Biochemist: The target is an SH3 domain-containing protein from Echinococcus, or possibly one domain of it: MRPKPAVAPSPFHKPPDGDAPPLHREEHELSAKTFVWLMVENIPPTHQTQSLGFKNNDIVRWLDFDPKHLGSKPSPLPAGRFLDCETWSGQLVVVPSEYARPISSTLELAQVLQRMPRARVIKDFVGTGDDDLSVGAGEVIYLLFECDSTYFMAMNKGLTRGRVPKSVLNVLVAP

The starting binder is a nanobody: QVQLQESGGGLVQAGGSLRLSCAASGNILSEDTYGWYRQAPGKEREFVAAIGRRGATYYADSVKGRFTISRDNAKNTVYLQMNSLKPEDTAVYYCASFVYDYWGQGTQVTVSS

Where do they meet?

Structural biologist: Numbering each chain sequentially, the binder's F47, A50 and CDR3 residue F98 gather on target F82. In CDR2, A56 and Y58 cover neighbouring hydrophobic residues, while R53 and R54 face target aspartates. All structures and binding outcomes here are computed, not measured.

Biochemist: Take R54→L/Y100→P. Binder R54 touches target L63 and L92 and forms salt bridges with D64 and D84; Y100 grazes target H69. Should I worry about binding?

Structural biologist: Yes, it is predicted to worsen greatly. No reliable pose emerges, so contacts cannot explain why. The starting design remains our reference.

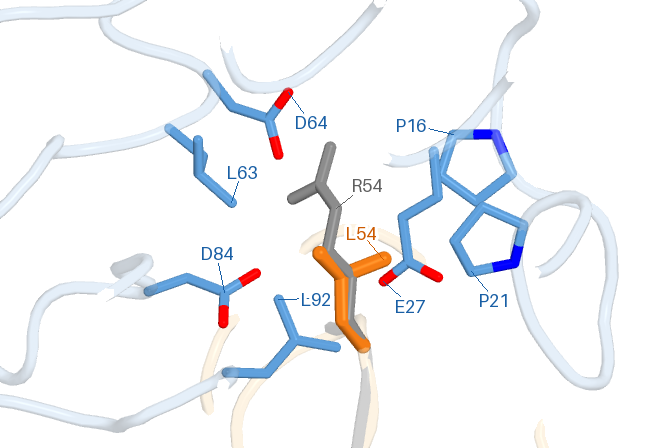
R54→L overlaid on the earlier pose near target D64, D84 and L92, with the old side chain gray, the new orange and target residues blue. Only one of the repeated predictions is pictured each time, with dashes for its possible hydrogen bonds; the discussion ignores those that don't recur across predictions.

Biochemist: A50→V/R54→L changes the same arginine, plus the alanine against target F82. Suppose I say it impairs recognition. True?

Structural biologist: Not true; predicted recognition improves, making this the reference. The pose shifts, V50 touches target F82, L54 keeps L92, and R53 gains a backbone hydrogen bond to target D84. Added hydrophobic packing may help, and those R54 salt bridges appear dispensable.

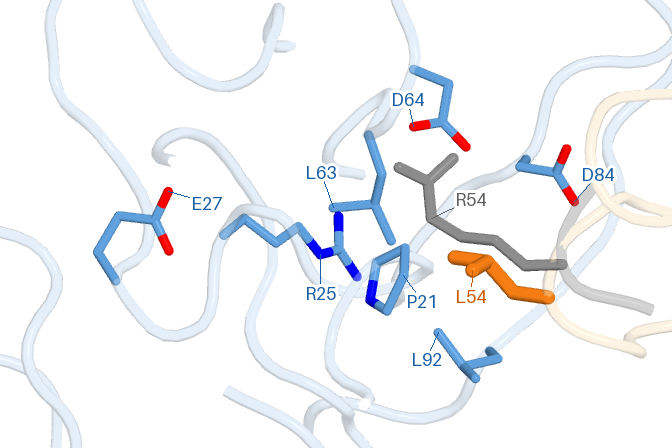
R54→L beside target L63, D64, D84 and L92.

Biochemist: Binder A56 rests on target L92 and V93, and Y58 on L52, F54, F82, V94 and P96. After A56→N/Y58→W, how well does it bind?

Structural biologist: Far less well, the prediction says, with no dependable pose. Both side chains grow, possibly crowding a close fit.

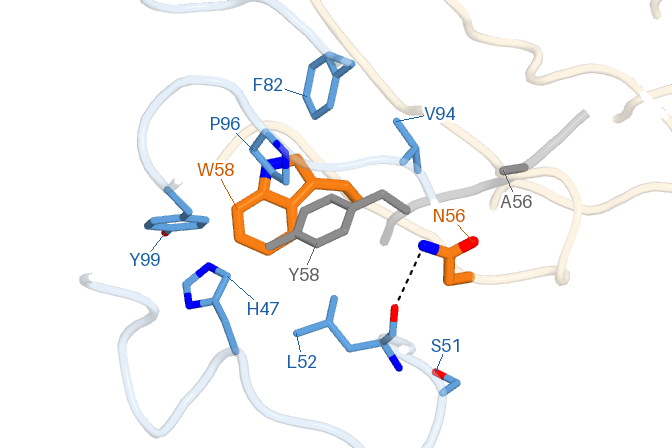
A56→N/Y58→W with target L52, F82, V94 and P96.

Biochemist: Can you tell me how binding shifts with G52→N/F98→Y? Binder G52 brushes target D84 and V94, and F98 lies against F82.

Structural biologist: Sharply downward in the prediction, without a trustworthy pose. There may be little room beside the glycine, though the added tyrosine hydroxyl could also be responsible.

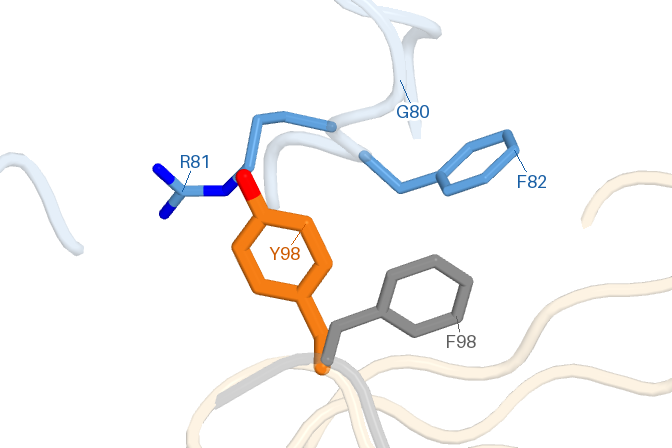
F98→Y overlaid on the earlier pose near target G80, R81 and F82.

Biochemist: Binder V50 and F98 both contact target F82. Does V50→L/F98→V tend to improve or spoil binding?

Structural biologist: It is predicted to spoil it badly, and no convincing complex forms. Both positions stay hydrophobic, so shape around F82 probably matters too.

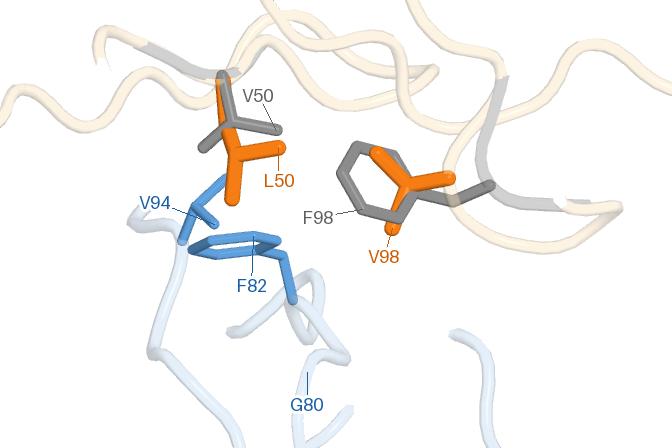
V50→L/F98→V overlaid on the earlier pose near target F82 and V94.

Biochemist: A56→L/Y58→W alters the alanine on target L92 and V93 and the tyrosine on the adjoining hydrophobic patch. Might that wreck binding?

Structural biologist: Yes, predicted binding is far worse, again without a reliable pose. Leucine fares no better than asparagine at 56, but W58 accompanies both and could explain either result.

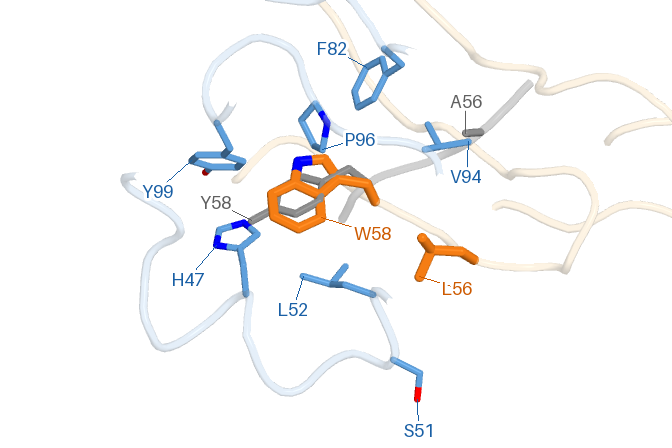
A56→L/Y58→W with target L52, F82, V94 and P96.

Biochemist: Neither binder V99 nor Y100 now touches the target consistently. My claim is that V99→Y/Y100→P impairs recognition. True?

Structural biologist: Not true; it is predicted to improve, and this becomes the reference. In a shifted pose, Y99 reaches target H69. P100 makes no lasting contact but might stiffen CDR3. Both R54→L and Y100→P now sit in an improved design, so their earlier failure seems to depend on context.

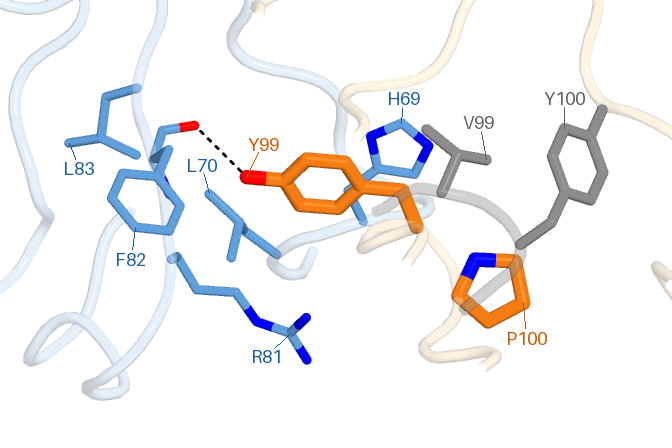
V99→Y/Y100→P near target H69, R81 and F82.

Biochemist: Binder Y58 still covers its hydrophobic patch, and Y99 touches target H69. How well does Y58→L/Y99→F bind?

Structural biologist: About as well, by prediction, so the reference stays. The pose shifts: L58 meets target F12, F82 and P96, and F99 meets L23 and R81. Binder Y37 and E44 also engage the target's N-terminal stretch, perhaps offsetting the lost contacts.

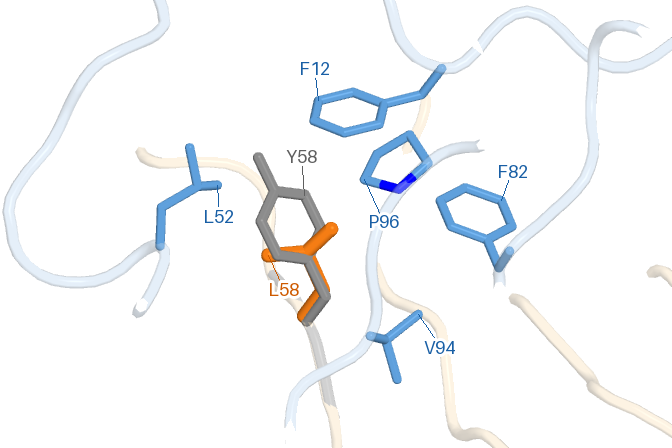
Y58→L, with the old binder overlaid on the new pose, near target F12, F82 and P96.

Biochemist: How does binding shift, if at all, with G52→Y/F98→T? Binder G52 skims target D84 and V94; F98 touches F82 and makes a backbone hydrogen bond to R81.

Structural biologist: The prediction falls steeply, with no credible pose. As with asparagine, a side chain at 52 may not fit, though position 98 changes both times.

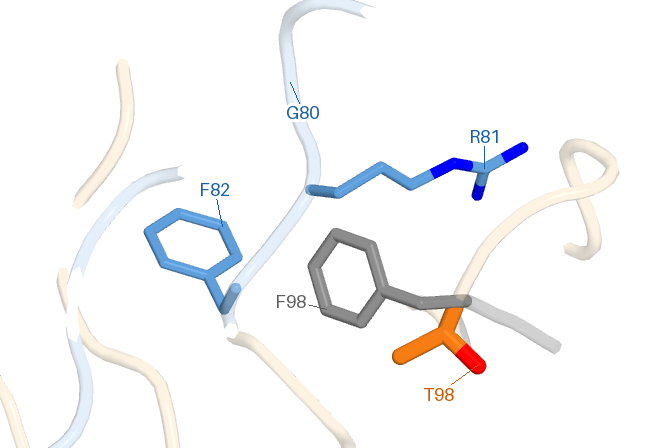
F98→T overlaid on the earlier pose near target G80, R81 and F82.

Biochemist: Binder G55 has no regular contact, while A56 sits on target L92 and V93. Does G55→K/A56→Q help or harm?

Structural biologist: It does great harm to predicted binding, leaving no dependable pose. Glutamine may be too large, or the loop may need glycine's backbone freedom at 55.

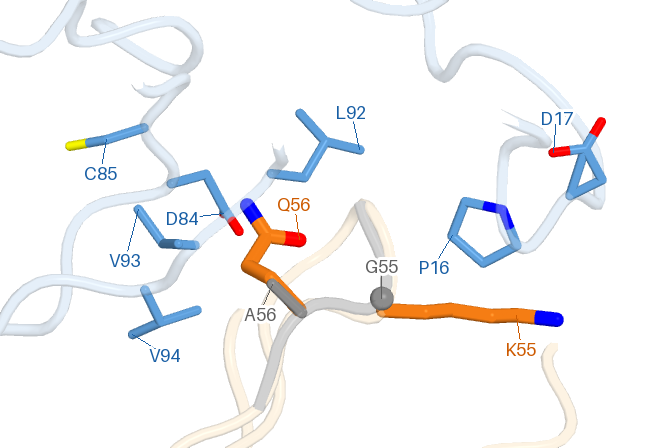
G55→K/A56→Q overlaid on the earlier pose near target D84, L92 and V93.

Biochemist: Y58→H/D101→Y replaces the binder's tyrosine on the hydrophobic patch and the aspartate salt-bridged to target R81. Should that worry me?

Structural biologist: Yes, binding is predicted to worsen. In a different pose, H58 touches target F12 and L52, while Y101 lies against P15, A20 and G80 and hydrogen-bonds to the G80 backbone. These contacts apparently cannot compensate for the lost salt bridge and hydrophobic cover.

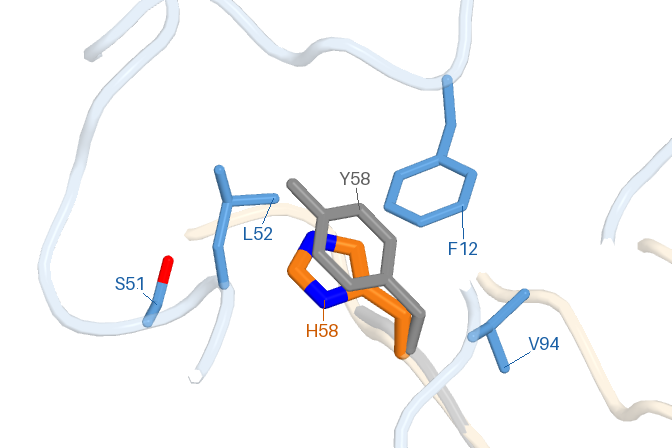
Y58→H, with the old binder overlaid on the new pose, near target F12, L52 and V94.

Biochemist: Y58→L/Y99→G removes the binder's rings from that patch and from target H69. Is it true that recognition suffers?

Structural biologist: No, predicted recognition stays about level, and we keep the reference. The pose differs, with L58 on target F12, L52, F82 and P96, and G99 making no persistent contact. Leucine seems adequate at 58, and a ring at 99 unnecessary in this arrangement.

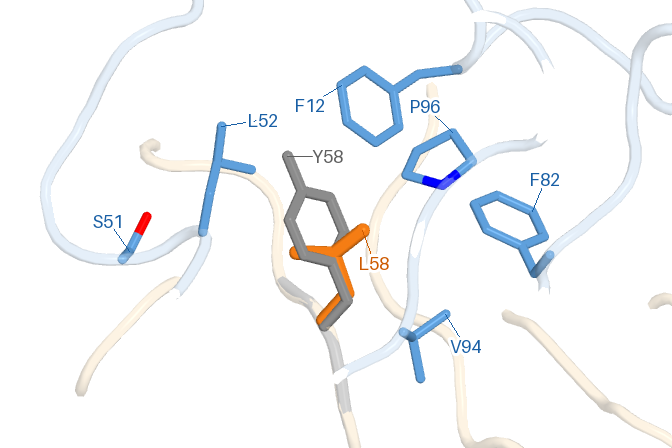
Y58→L, with the old binder overlaid on the new pose, near target F12, L52, F82 and P96.

Biochemist: And after Y58→W/Y99→W, which enlarges those same rings on the patch and target H69?

Structural biologist: Predicted binding is far weaker. The pose shifts, and W99 touches target H69, R81 and L83. W58 contacts the target's L52, F54, P96 and Y99 but loses F82 and V94. Every W58 variant so far fares badly, suggesting tryptophan is too bulky there.

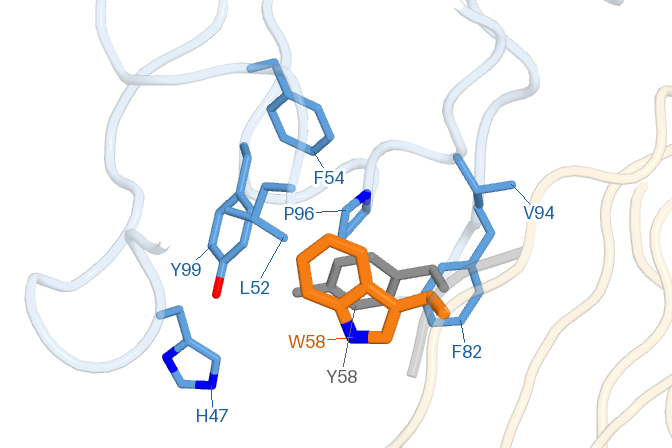
Y58→W among target L52, F54, F82, V94 and P96.

Biochemist: Binder V50 touches target F82; R53 touches D64 and makes a backbone hydrogen bond to D84. Which way does V50→W/R53→V move binding?

Structural biologist: Far downward in the prediction, with no reliable complex. Like leucine, tryptophan may overfill position 50, although valine at 53 could contribute.

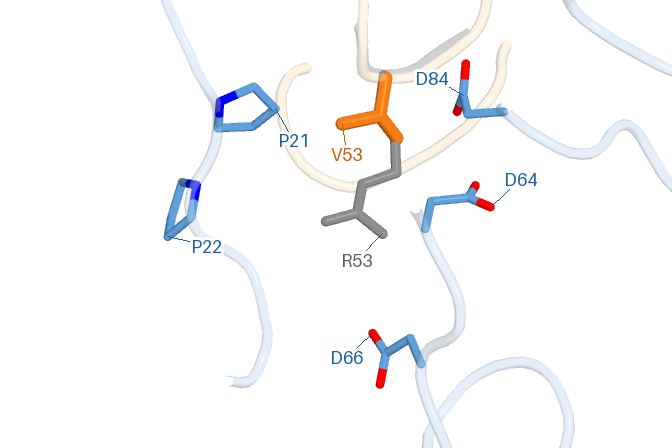
R53→V overlaid on the earlier pose near target D64, D66 and D84.

Biochemist: Does A56→G/D101→R improve or spoil binding? The binder's alanine contacts target L92 and V93, and its aspartate pairs with R81.

Structural biologist: It is predicted to spoil it severely. The pose shifts, G56 only grazes target D84 and L92 through V94, and R101 has no stable contact. Losing the methyl probably loosens packing, and arginine may be repelled by target R81.

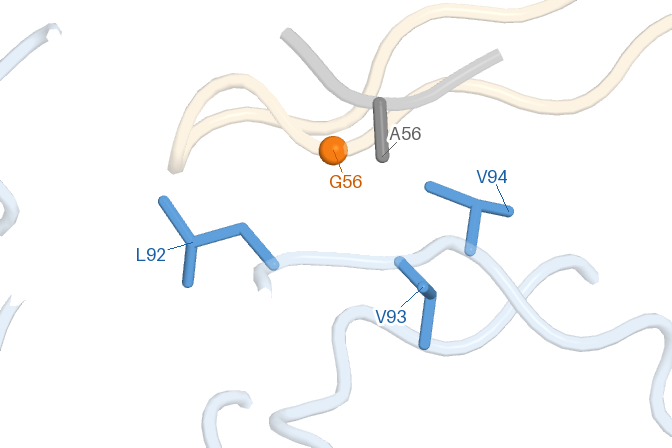
A56→G beside target L92, V93 and V94.

Biochemist: R53→Q/F98→Q changes the binder residues on target D64 and F82, which also make backbone hydrogen bonds to D84 and R81, respectively. Could it wreck binding?

Structural biologist: No, it is predicted to enhance it, giving a new reference. The pose shifts, and both hydrogen bonds persist, though Q53 leaves target D64 and Y58 leaves F54. Q98 lies against target R81 and F82 and adds a hydrogen bond to the F82 backbone. Glutamine's reach and amide may suit this spot, but the credit cannot be divided between the replacements.

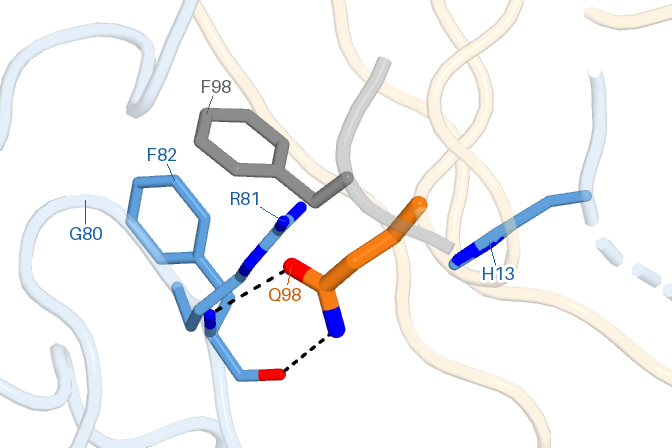
F98→Q beside target G80, R81 and F82.

Biochemist: Binder S97 and P100 lack consistent target contacts. Say S97→N/P100→F impairs recognition. True?

Structural biologist: True, predicted recognition is impaired. The pose shifts, yet neither new residue engages the target steadily, so contacts don't explain it. CDR3 may change shape.

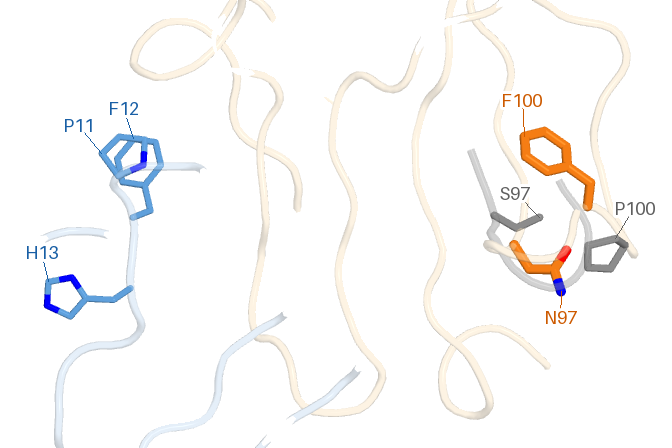
S97→N/P100→F near target P11, F12 and H13.

Biochemist: Which design comes out best overall?

Structural biologist: The one carrying A50→V/R53→Q/R54→L/F98→Q/V99→Y/Y100→P, with a confidently modelled interface and far better predicted binding than the start: QVQLQESGGGLVQAGGSLRLSCAASGNILSEDTYGWYRQAPGKEREFVAVIGQLGATYYADSVKGRFTISRDNAKNTVYLQMNSLKPEDTAVYYCASQYPDYWGQGTQVTVSS

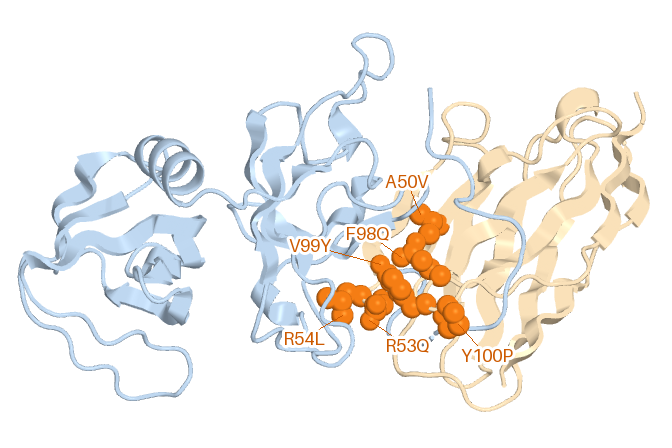
The final complex, target pale blue and binder pale orange, with side chains that differ from the start as orange spheres.

Biochemist: So what does this target want from a binder?

Structural biologist: The predictions favor a closely fitted hydrophobic face around target F82, supplied by binder F47, V50 and Y58. That tyrosine also covers target L52, V94 and P96, and leucine can substitute in an altered pose. Small A56 suits target L92 and V93, while L54 reaches H28, L30 and L92.

For polar contacts, they favor binder Q53 making a backbone hydrogen bond to target D84, Q98 hydrogen-bonding with R81 and F82, and acidic D101 pairing with R81. Proline at 100 may support the loop, while 99 appears more forgiving.

They disfavor tryptophan at 58, anything larger than valine at 50, and replacing G52, A56 or D101. Since every variant changes two positions, each of these preferences remains an inference.